# Designing an antibody Fv against ribosomal protein bL27

The target is large ribosomal subunit protein bL27 from Mycoplasma pneumoniae: ASKKGVGSTKNGRDSHAKRLGAKKADGQMIRTGQIIYRQRGTRVYPGVNVGLGSDDTLFALSDGLVKYQKFGPKQGKTRVSVVKHKLDA

The starting Fv, numbered sequentially along each chain, is: VH: EVQLVQSGAEVKKPGASVKVSCKASGYTFTDSVMHWVRQAPGQGLEWIGGIILINGNTKYRRKFQGRVTMTADTSTSTVYMELSSLRSEDTAVYYCTRSDVYKGTSYFAYWGQGTLVTVSS VL: DVQVTQSPSSLSASVGDRVTITCRSSQSLSEDNVFNGLSWYLHKPGKAPQLLIYGVSKRASGVPDRFSGSGSGTDFTLTISSLQPEDFATYYCLQQTLLTGTFGQGTKVEIK

The two are predicted to dock like this:
């Protein structure tokens, strides 16, 4: 039923889009090249050491810790950065 | 929209160095990684190395390690590749290329026009 | 370094033939890293390489539907369902990470 109507009903019907959102939470460790946030449009903006793909996927350009911050006028926007992990041996 | 414009052809003698530039426009320079690829006459495409533009971190194919240096100048949106101790087998067309991330994967989306480097006595 | 082995090194074919090129990588694609991608390029002398397939199986914009890609794990295939005169070229697979890339040796497709 559901299956009706809408788009494809095949096993391939699930697009990777259903995995949108944060792949790493604030404070999590991340390695270079790992995905931070999947989105459609720039709901979250790239900050320090974060790259932006043409589908607006945010990914790490450095190893470190994920940090989400509000910014911009009235702090209405969100950006995500990768900050240096300070390990005290 | 995205454009990569490389410096002009070079003729060098064995033992010299060459520095090829790649000026980028049409995107945020520091959000990406630039790669360099070459093709010698009669040979296949050969990846040389890559550079993360925001922090300058590089990785080079082992055979070029010690002879290649990649740098970026964010103020001019330009990436450089310098290859030293040139040999005749370094004669090739050198390309800069930028990765894109789209639909869960990456690929070399944008290519410069190529720079012919000729190494001859 | 990731190693990528492509076969055949060359092949002769006629217009209309179905052509299959394979690519084997020493390292599987990673699920959680967008830069572990597998893509296919067409290259003709005097021109920059042209992207045909990205993400194993997705055609780039403007690429005819006679080109298709498939595969998983370490084994990948480019298929040209009906070879056209403009398809005589050298084909390369590429496996890349964020900061690295490895091309196969290339497959030259020549007129029989």
């Amino acid at each position: 039923a559901s299956k009706k109507g809408v788009g494809s009903t095949k096993n391939g019907r699930d697009s990777h889009a259903k995995r949108l959102g944060a792949k790493k939470a604030d404070g999590q460790m991340i390695r270079t090249g790992q995905i931070i946030y999947r989105q459609r449009g720039t709901r979250v903006y790239p900050g320090v050491n974060v790259g932006l793909g043409s589908d607006d996927t945010l990914f790490a350009l450095s190893d470190g810790l994920v940090k989400y911050q509000k910014f911009g006028p009235k702090q209405g926007k969100t950006r995500v950065s990768v900050v240096k992990h300070k390990l005290d041996a | 929209e995205v454009q990569l414009v490389q410096s002009g052809a070079e003729v060098k003698k064995p033992g010299a160095s060459v520095k090829v530039s790649c000026k980028a426009s049409g995107y945020t320079f520091t959000d990406s990684v630039m790669h360099w690829v070459r093709q010698a006459p009669g040979q296949g495409l050969e990846w040389i190395g890559g550079i993360i533009l925001i922090n300058g971190n590089t990785k080079y194919r082992r055979k070029f390690q010690g002879r290649v240096t990649m740098t970026a100048d964010t103020s001019t949106s330009t990436v450089y590749m310098e290859l030293s101790s040139l040999r005749s087998e370094d004669t090739a067309v050198y390309y800069c290329t930028r990765s894109d991330v789209y639909k869960g994967t990456s690929y070399f989306a944008y290519w410069g026009q190529g720079t012919l480097v000729t190494v001859s006595s | 370094d990731v190693q990528v082995t492509q076969s055949p090194s060359s092949l002769s074919a006629s217009v209309g033939d179905r052509v299959t090129i394979t690519c084997r990588s020493s390292q599987s694609l990673s699920e959680d890293n967008v830069f572990n991608g597998l893509s296919w390029y067409l290259h003709k002398p005097g021109k920059a390489p042209q992207l045909l397939i990205y993400g194993v199986s997705k055609r780039a914009s403007g690429v005819p539907d006679r080109f298709s890609g498939s595969g998983s794990g370490t084994d990948f295939t480019l298929t040209i369902s009906s070879l056209q005169p403009e398809d005589f070229a050298t084909y390369y697979c590429l496996q890349q990470t964020l900061l690295t890339g490895t091309f196969g040796q290339g497959t030259k497709v020549e007129i029989k």

Every structure and binding outcome here comes from prediction rather than experiment.

## Light CDR1 and heavy CDR1

The starting Fv, our initial template, has no reliable placement on the target, so its residues have no known partners. What does light V34W do in CDR1? It is predicted to weaken binding. The placement stays uncertain, leaving no contacts to explain why.

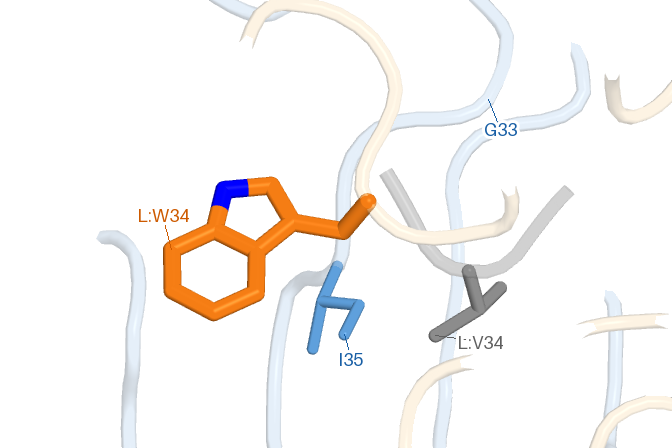
Light V34W near target Gly33 and Ile35, with the old side chain gray, the new one orange and target residues blue. Each close-up shows one of several predicted models, with close polar atoms joined by dashes; the text follows the consensus of the predictions, so the two can differ.

What about light D32Y, trading a charge for an aromatic ring in the same loop? This variant probably comes out behind in the prediction. It too lacks a settled pose.

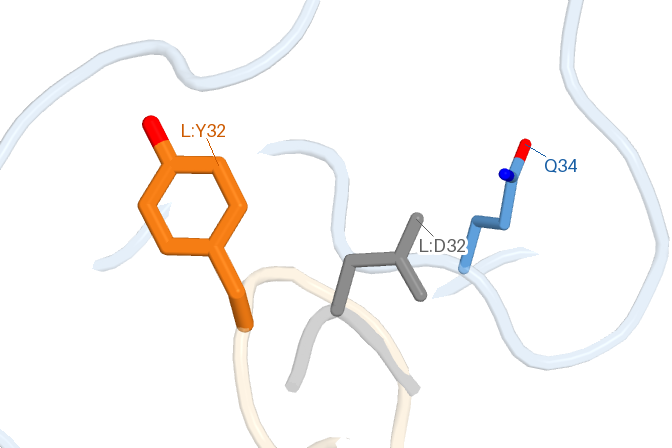
Light D32Y beside target Gln34.

Does it matter if heavy D31N turns a CDR1 acid into an amide? Predicted affinity is about the same. Heavy Asn31 finds no consistent partner on the target.

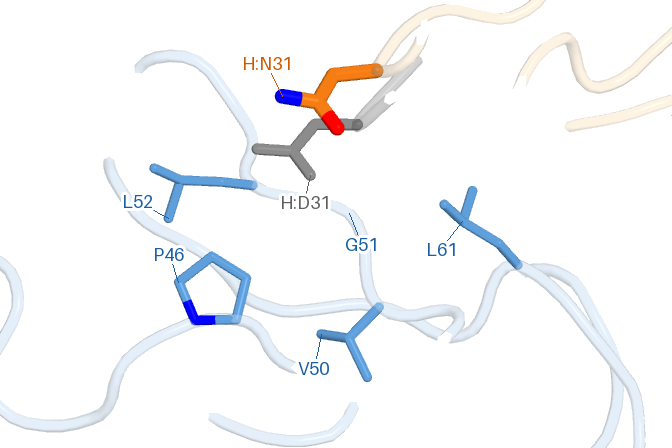
Heavy D31N with target Pro46, Val50, Gly51, Leu52 and Leu61.

## Heavy CDR3 and light CDR1

What happens when heavy Y102S removes a ring from CDR3? The prediction hardly moves, and the Fv remains without a dependable placement.

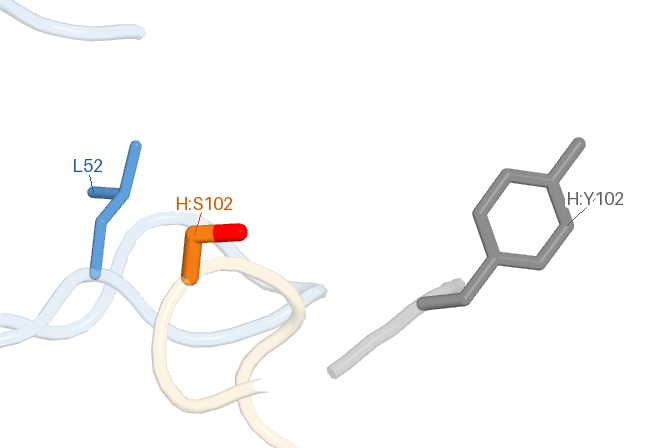
Heavy Y102S near target Leu52, with the old binder laid onto the new pose.

Suppose a ring is added next door instead, with heavy V101Y? The variant comes out level with the template, its pose still unresolved.

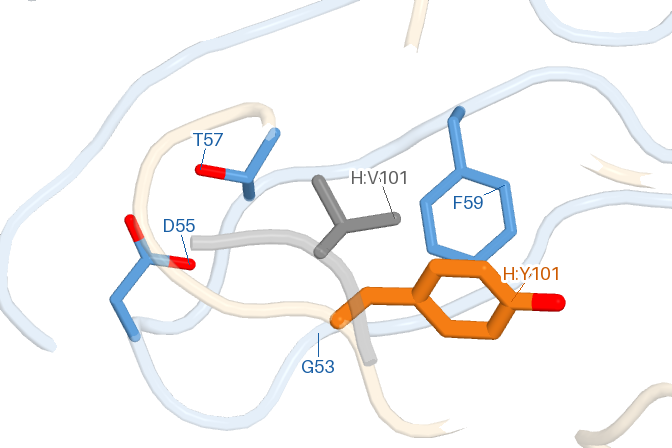
Heavy V101Y with target Gly53, Asp55, Thr57 and Phe59.

How does heavy D100S fare, taking a negative charge out of this loop? Predicted binding is essentially unchanged, and no trustworthy contacts emerge.

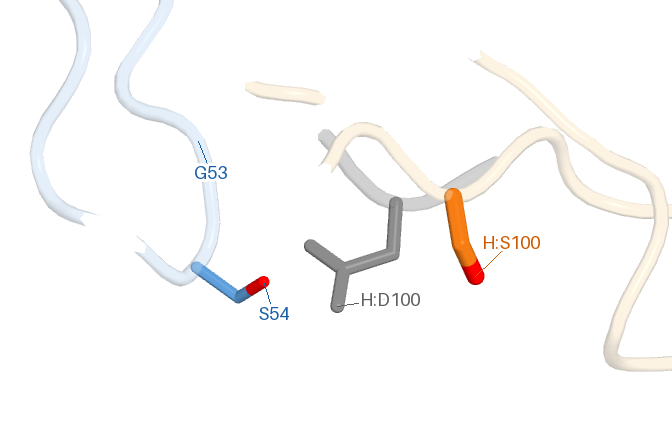
Heavy D100S near target Gly53 and Ser54.

Back in light CDR1, does V34Y behave as tryptophan does? Tyrosine gives neither a predicted gain nor a loss. The pose is still uncertain, but evidently not every aromatic ring is penalized here.

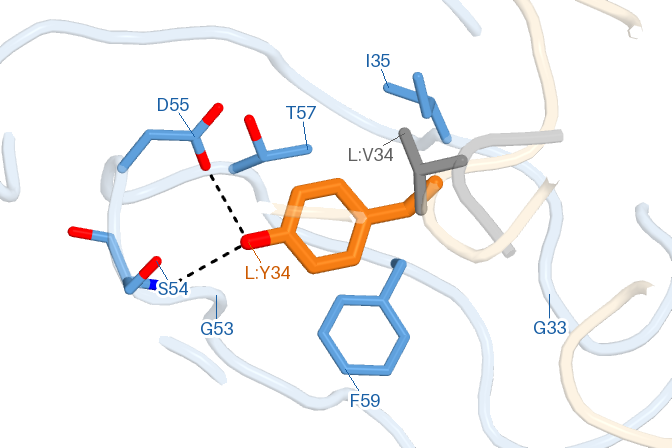
Light V34Y with target residues including Gly33, Ile35 and Phe59.

What does an extra hydroxyl do, in light F35Y? It makes little predicted difference, and the Fv again settles nowhere in particular.

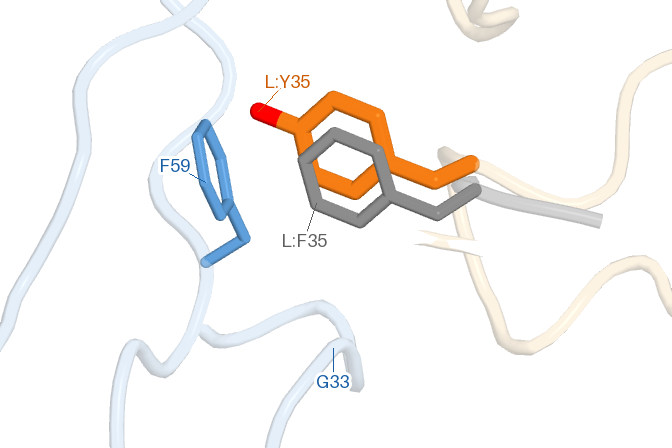
Light F35Y near target Gly33 and Phe59.

And light D32S, which replaces the acid with a small polar group? This is another tie in the prediction, with no clear pose. The starting Fv remains the template.

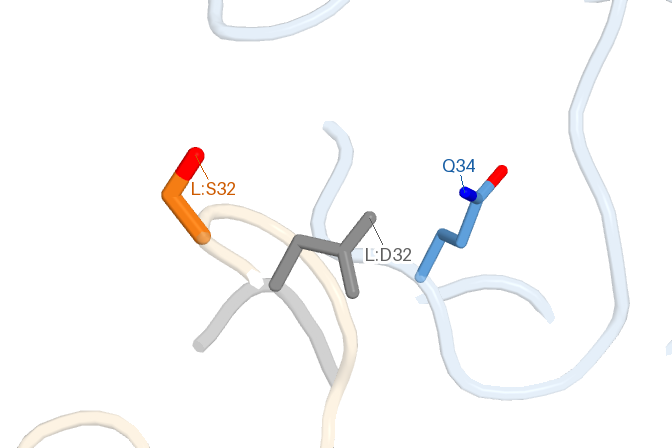
Light D32S beside target Gln34.

## Across the heavy-chain loops

What if all three heavy CDRs change together, through D31N/L53I/G104K? The result is a large predicted gain, and this variant becomes the template. The Fv now has a defined pose, in which heavy Lys104 rests against target Asp55, while heavy Asn31 and Ile53 make no lasting contact.

A long, positive side chain suits an acidic neighbor, so the lysine is a plausible contributor. However, only D31N has been tried alone, with no effect, and the gain belongs to the three as a group.

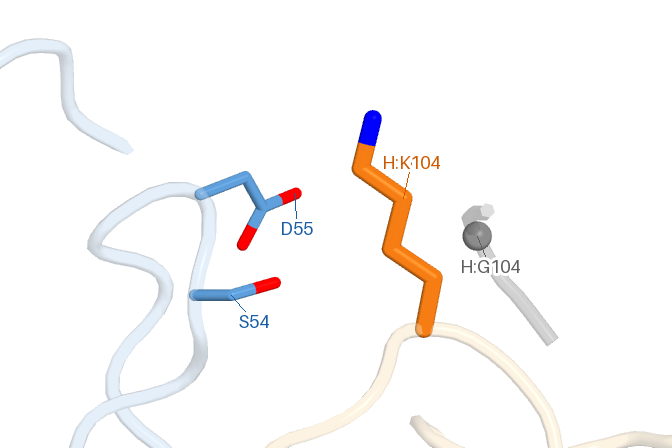
Heavy G104K near target Ser54 and Asp55, with the old binder laid onto the new pose.

Heavy Lys59 in CDR2 has no regular partner, so what follows from K59N? Predicted affinity stays about where it is, and the template is kept. The asparagine also sits idle. Elsewhere, salt bridges join heavy Lys104 to target Asp55 and light Glu31 to target Arg19. Against that, heavy Lys104 nears the like charge of target Arg38, heavy Tyr102 loses a hydrogen bond to target Ser54, and light Leu99 leaves target Thr32. These shifts may cancel.

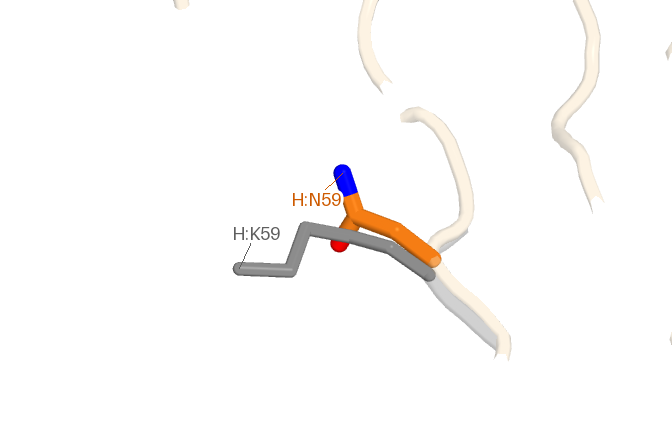
Heavy K59N, with no target residue close enough to draw.

## Heavy CDR2, heavy CDR3 and light CDR1

In the template, heavy Asn57 hydrogen-bonds to target Thr32 and the backbone of target Leu61. Heavy Tyr102 lies against target Leu52 and Gly53 while its backbone bonds to target Ser54, and light Asn33 rests on target Gly33. How does heavy N57S/Y102L with light N33D fare?

It comes out far behind in the prediction. Heavy Ser57 only grazes target Leu61 and Ser62, and light Asp33 merely brushes target Gly33 through Ile35. Heavy Leu102 keeps the backbone bonds but not the ring's packing. Light CDR3 also lets go, its Leu98 leaving target Phe59 and its Leu99 leaving target Thr32. New contacts from light Glu31 to target Arg19 and light Val34 to target Thr57 apparently cannot offset such widespread loosening.

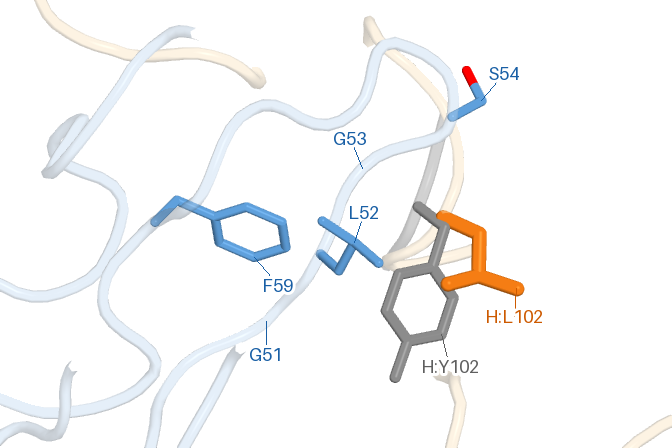
Heavy Y102L within the combined variant, with target Gly51 through Ser54 and Phe59.

What does heavy Y102L do alone, removing the ring that meets target Leu52 and Gly53? Predicted binding is about equal to the template's, and the substitution is not carried forward. The bonds to target Ser54 survive, as they use the binder's main chain. Light Glu31 gains a salt bridge to target Lys18, and light Asn33 a hydrogen bond to the backbone of target Gly33. Either the ring matters little or these additions compensate.

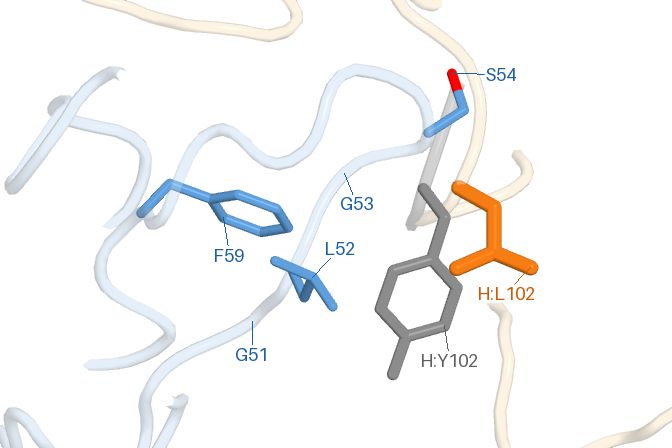
Heavy Y102L alone, with target Gly51 through Ser54 and Phe59.

And heavy N57S alone, shortening the residue that links target Thr32 and Leu61? Predicted affinity is lower. Serine keeps the bond to the target Leu61 backbone but loses target Thr32, probably because one short hydroxyl cannot span both partners as an amide can. Heavy Lys59 also approaches the like-charged target Arg31, while light Val34 gains contact with target Gly33. The loss is smaller than in the combined variant, suggesting that N57S explains only part of that result.

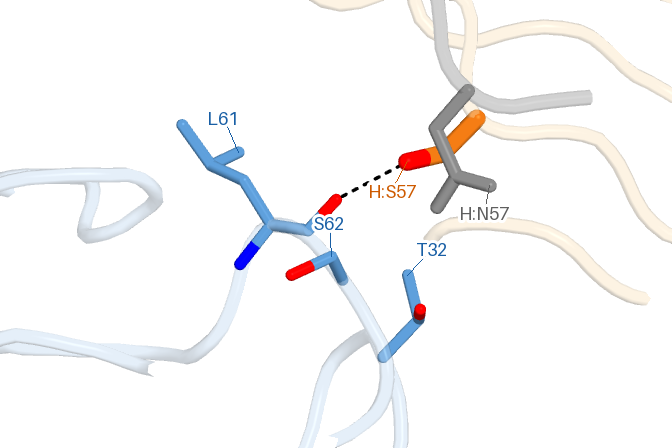
Heavy N57S with target Thr32, Leu61 and Ser62.

Heavy Tyr102 and Lys104 cover target Leu52 through Asp55, while light Val34 touches target Phe59 and pairs backbones with target Gly33. What comes of heavy Y102H/K104Y with light V34T?

The predicted loss is large. Heavy His102 touches target Leu52, bonds to its backbone and retains the main-chain pairing with target Ser54. Heavy Tyr104, though, has no stable partner, and light Thr34 only skims target Gly33 through Ile35. Heavy Asn57 trades its bond to target Thr32 for one to Ser62, and light Asp32 exchanges its backbone bond with target Ile35 for a salt bridge to Arg19. Removing a positive charge beside an acid and placing a hydroxyl by a hydrophobic ring could both hurt, but neither is tested separately.

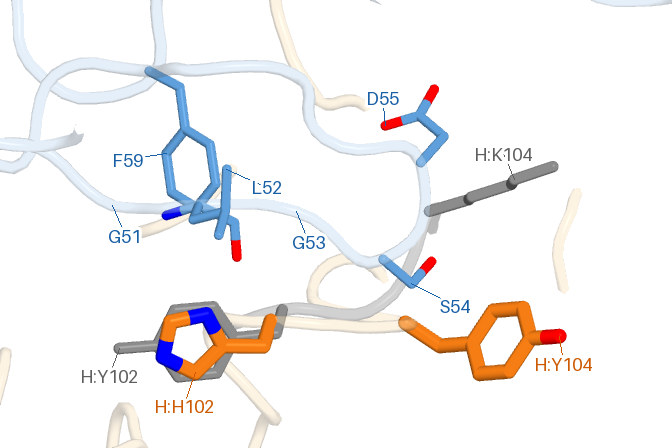
Heavy Y102H/K104Y with target Gly51 through Asp55 and Phe59.

Light Asn33 contacts target Gly33, so what changes with light N33T? The variant comes out slightly ahead in the prediction and becomes the template. Threonine sits against both target Gly33 and Gln34, and neighboring light Val34 now nestles against target Gly33 too. The compact, branched side chain may help the loop fit this stretch more closely.

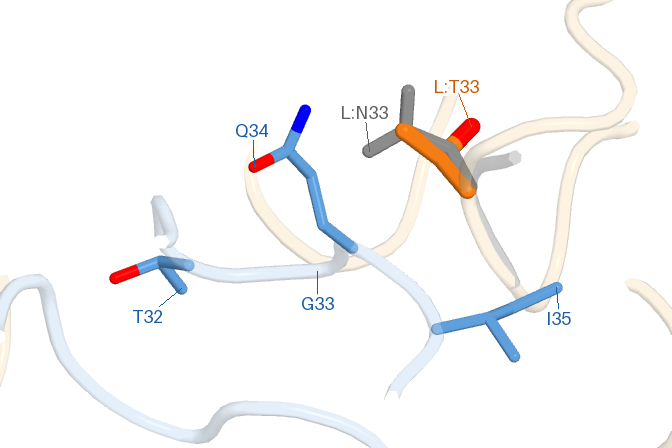
Light N33T with target Thr32 through Ile35.

Heavy Asn55 and Asn57 both bond to the target Leu61 backbone, and to target Asn49 and Thr32 respectively. Light Thr33 meets target Gly33 and Gln34. What if heavy N55F/N57S and light T33D replace all three?

The combination is predicted to weaken binding greatly. No reliable pose remains, so the new contacts cannot be read. Phenylalanine cannot make an amide's hydrogen bonds, and N57S already carries a predicted cost, so disruption of heavy CDR2 is a reasonable guess. The light-chain aspartate may contribute as well.

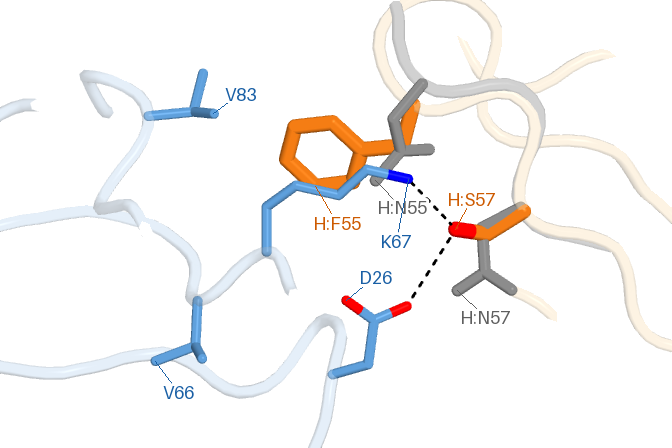
Heavy N55F/N57S near target Asp26, Val66, Lys67 and Val83, with the old binder laid onto the new pose.

Heavy Lys103 in CDR3 makes only glancing contact with target Ser54. What does K103Y do there? It is predicted to strengthen binding and is carried forward. The tyrosine lies against target Ser54, and heavy Lys104 now forms a salt bridge with target Asp55. The ring probably offers a broader, less flexible surface, which may also steady the adjacent lysine.

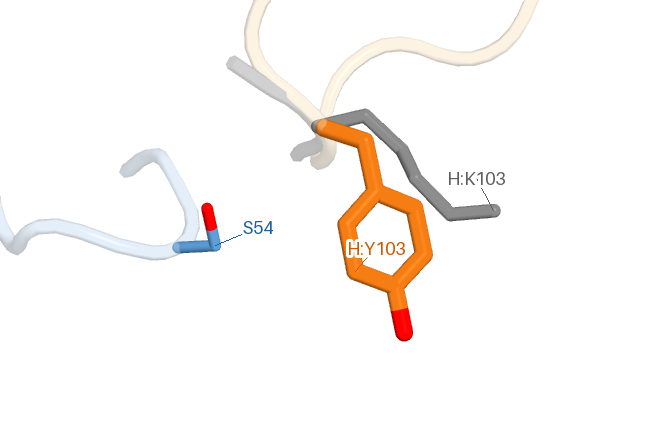
Heavy K103Y beside target Ser54.

## The whole interface

The best design overall carries heavy D31N/L53I/K103Y/G104K and light N33T: VH: EVQLVQSGAEVKKPGASVKVSCKASGYTFTNSVMHWVRQAPGQGLEWIGGIIIINGNTKYRRKFQGRVTMTADTSTSTVYMELSSLRSEDTAVYYCTRSDVYYKTSYFAYWGQGTLVTVSS VL: DVQVTQSPSSLSASVGDRVTITCRSSQSLSEDTVFNGLSWYLHKPGKAPQLLIYGVSKRASGVPDRFSGSGSGTDFTLTISSLQPEDFATYYCLQQTLLTGTFGQGTKVEIK

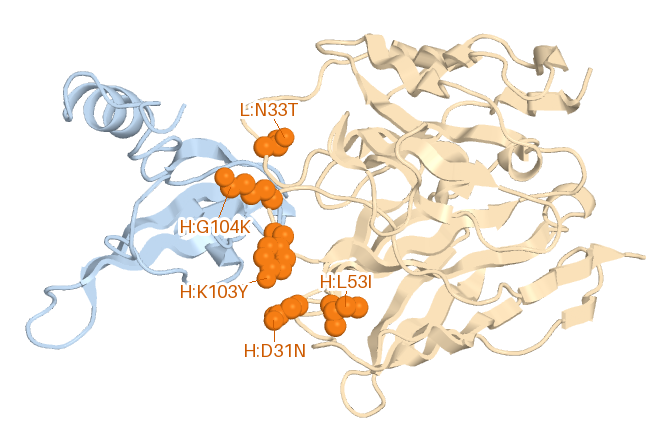
The final complex, with the target pale blue, the binder pale orange and side chains that differ from the start as orange spheres.

This design comes out far ahead of the starting Fv in the prediction, though its modelled interface is only moderately certain.

In heavy CDR2, the predictions favor amides. Heavy Asn55 and Asn57 share the target Leu61 backbone and reach target Asn49 and Thr32, while heavy Ile52 supplies hydrophobic contact with that leucine. In heavy CDR3, they favor a backbone at position 102 paired with target Ser54, with either tyrosine or leucine as its side chain, followed by tyrosine at 103 and a positive lysine at 104 facing target Asp55.

On the light chain, the favored arrangement pairs the backbones of Asp32 and Val34 with target Ile35 and Gly33, with threonine slightly preferred to asparagine between them. Hydrophobic light Val34, Phe35 and Leu98 gather around target Phe59, and light Leu99 covers target Thr32.

The predictions argue against shortening heavy Asn57 to serine and, in the starting Fv, against tryptophan at light 34 and probably tyrosine at light 32. Aspartate at light 33, threonine at light 34, phenylalanine at heavy 55, histidine at heavy 102 and tyrosine at heavy 104 also call for caution, although their predicted losses appear only in combinations.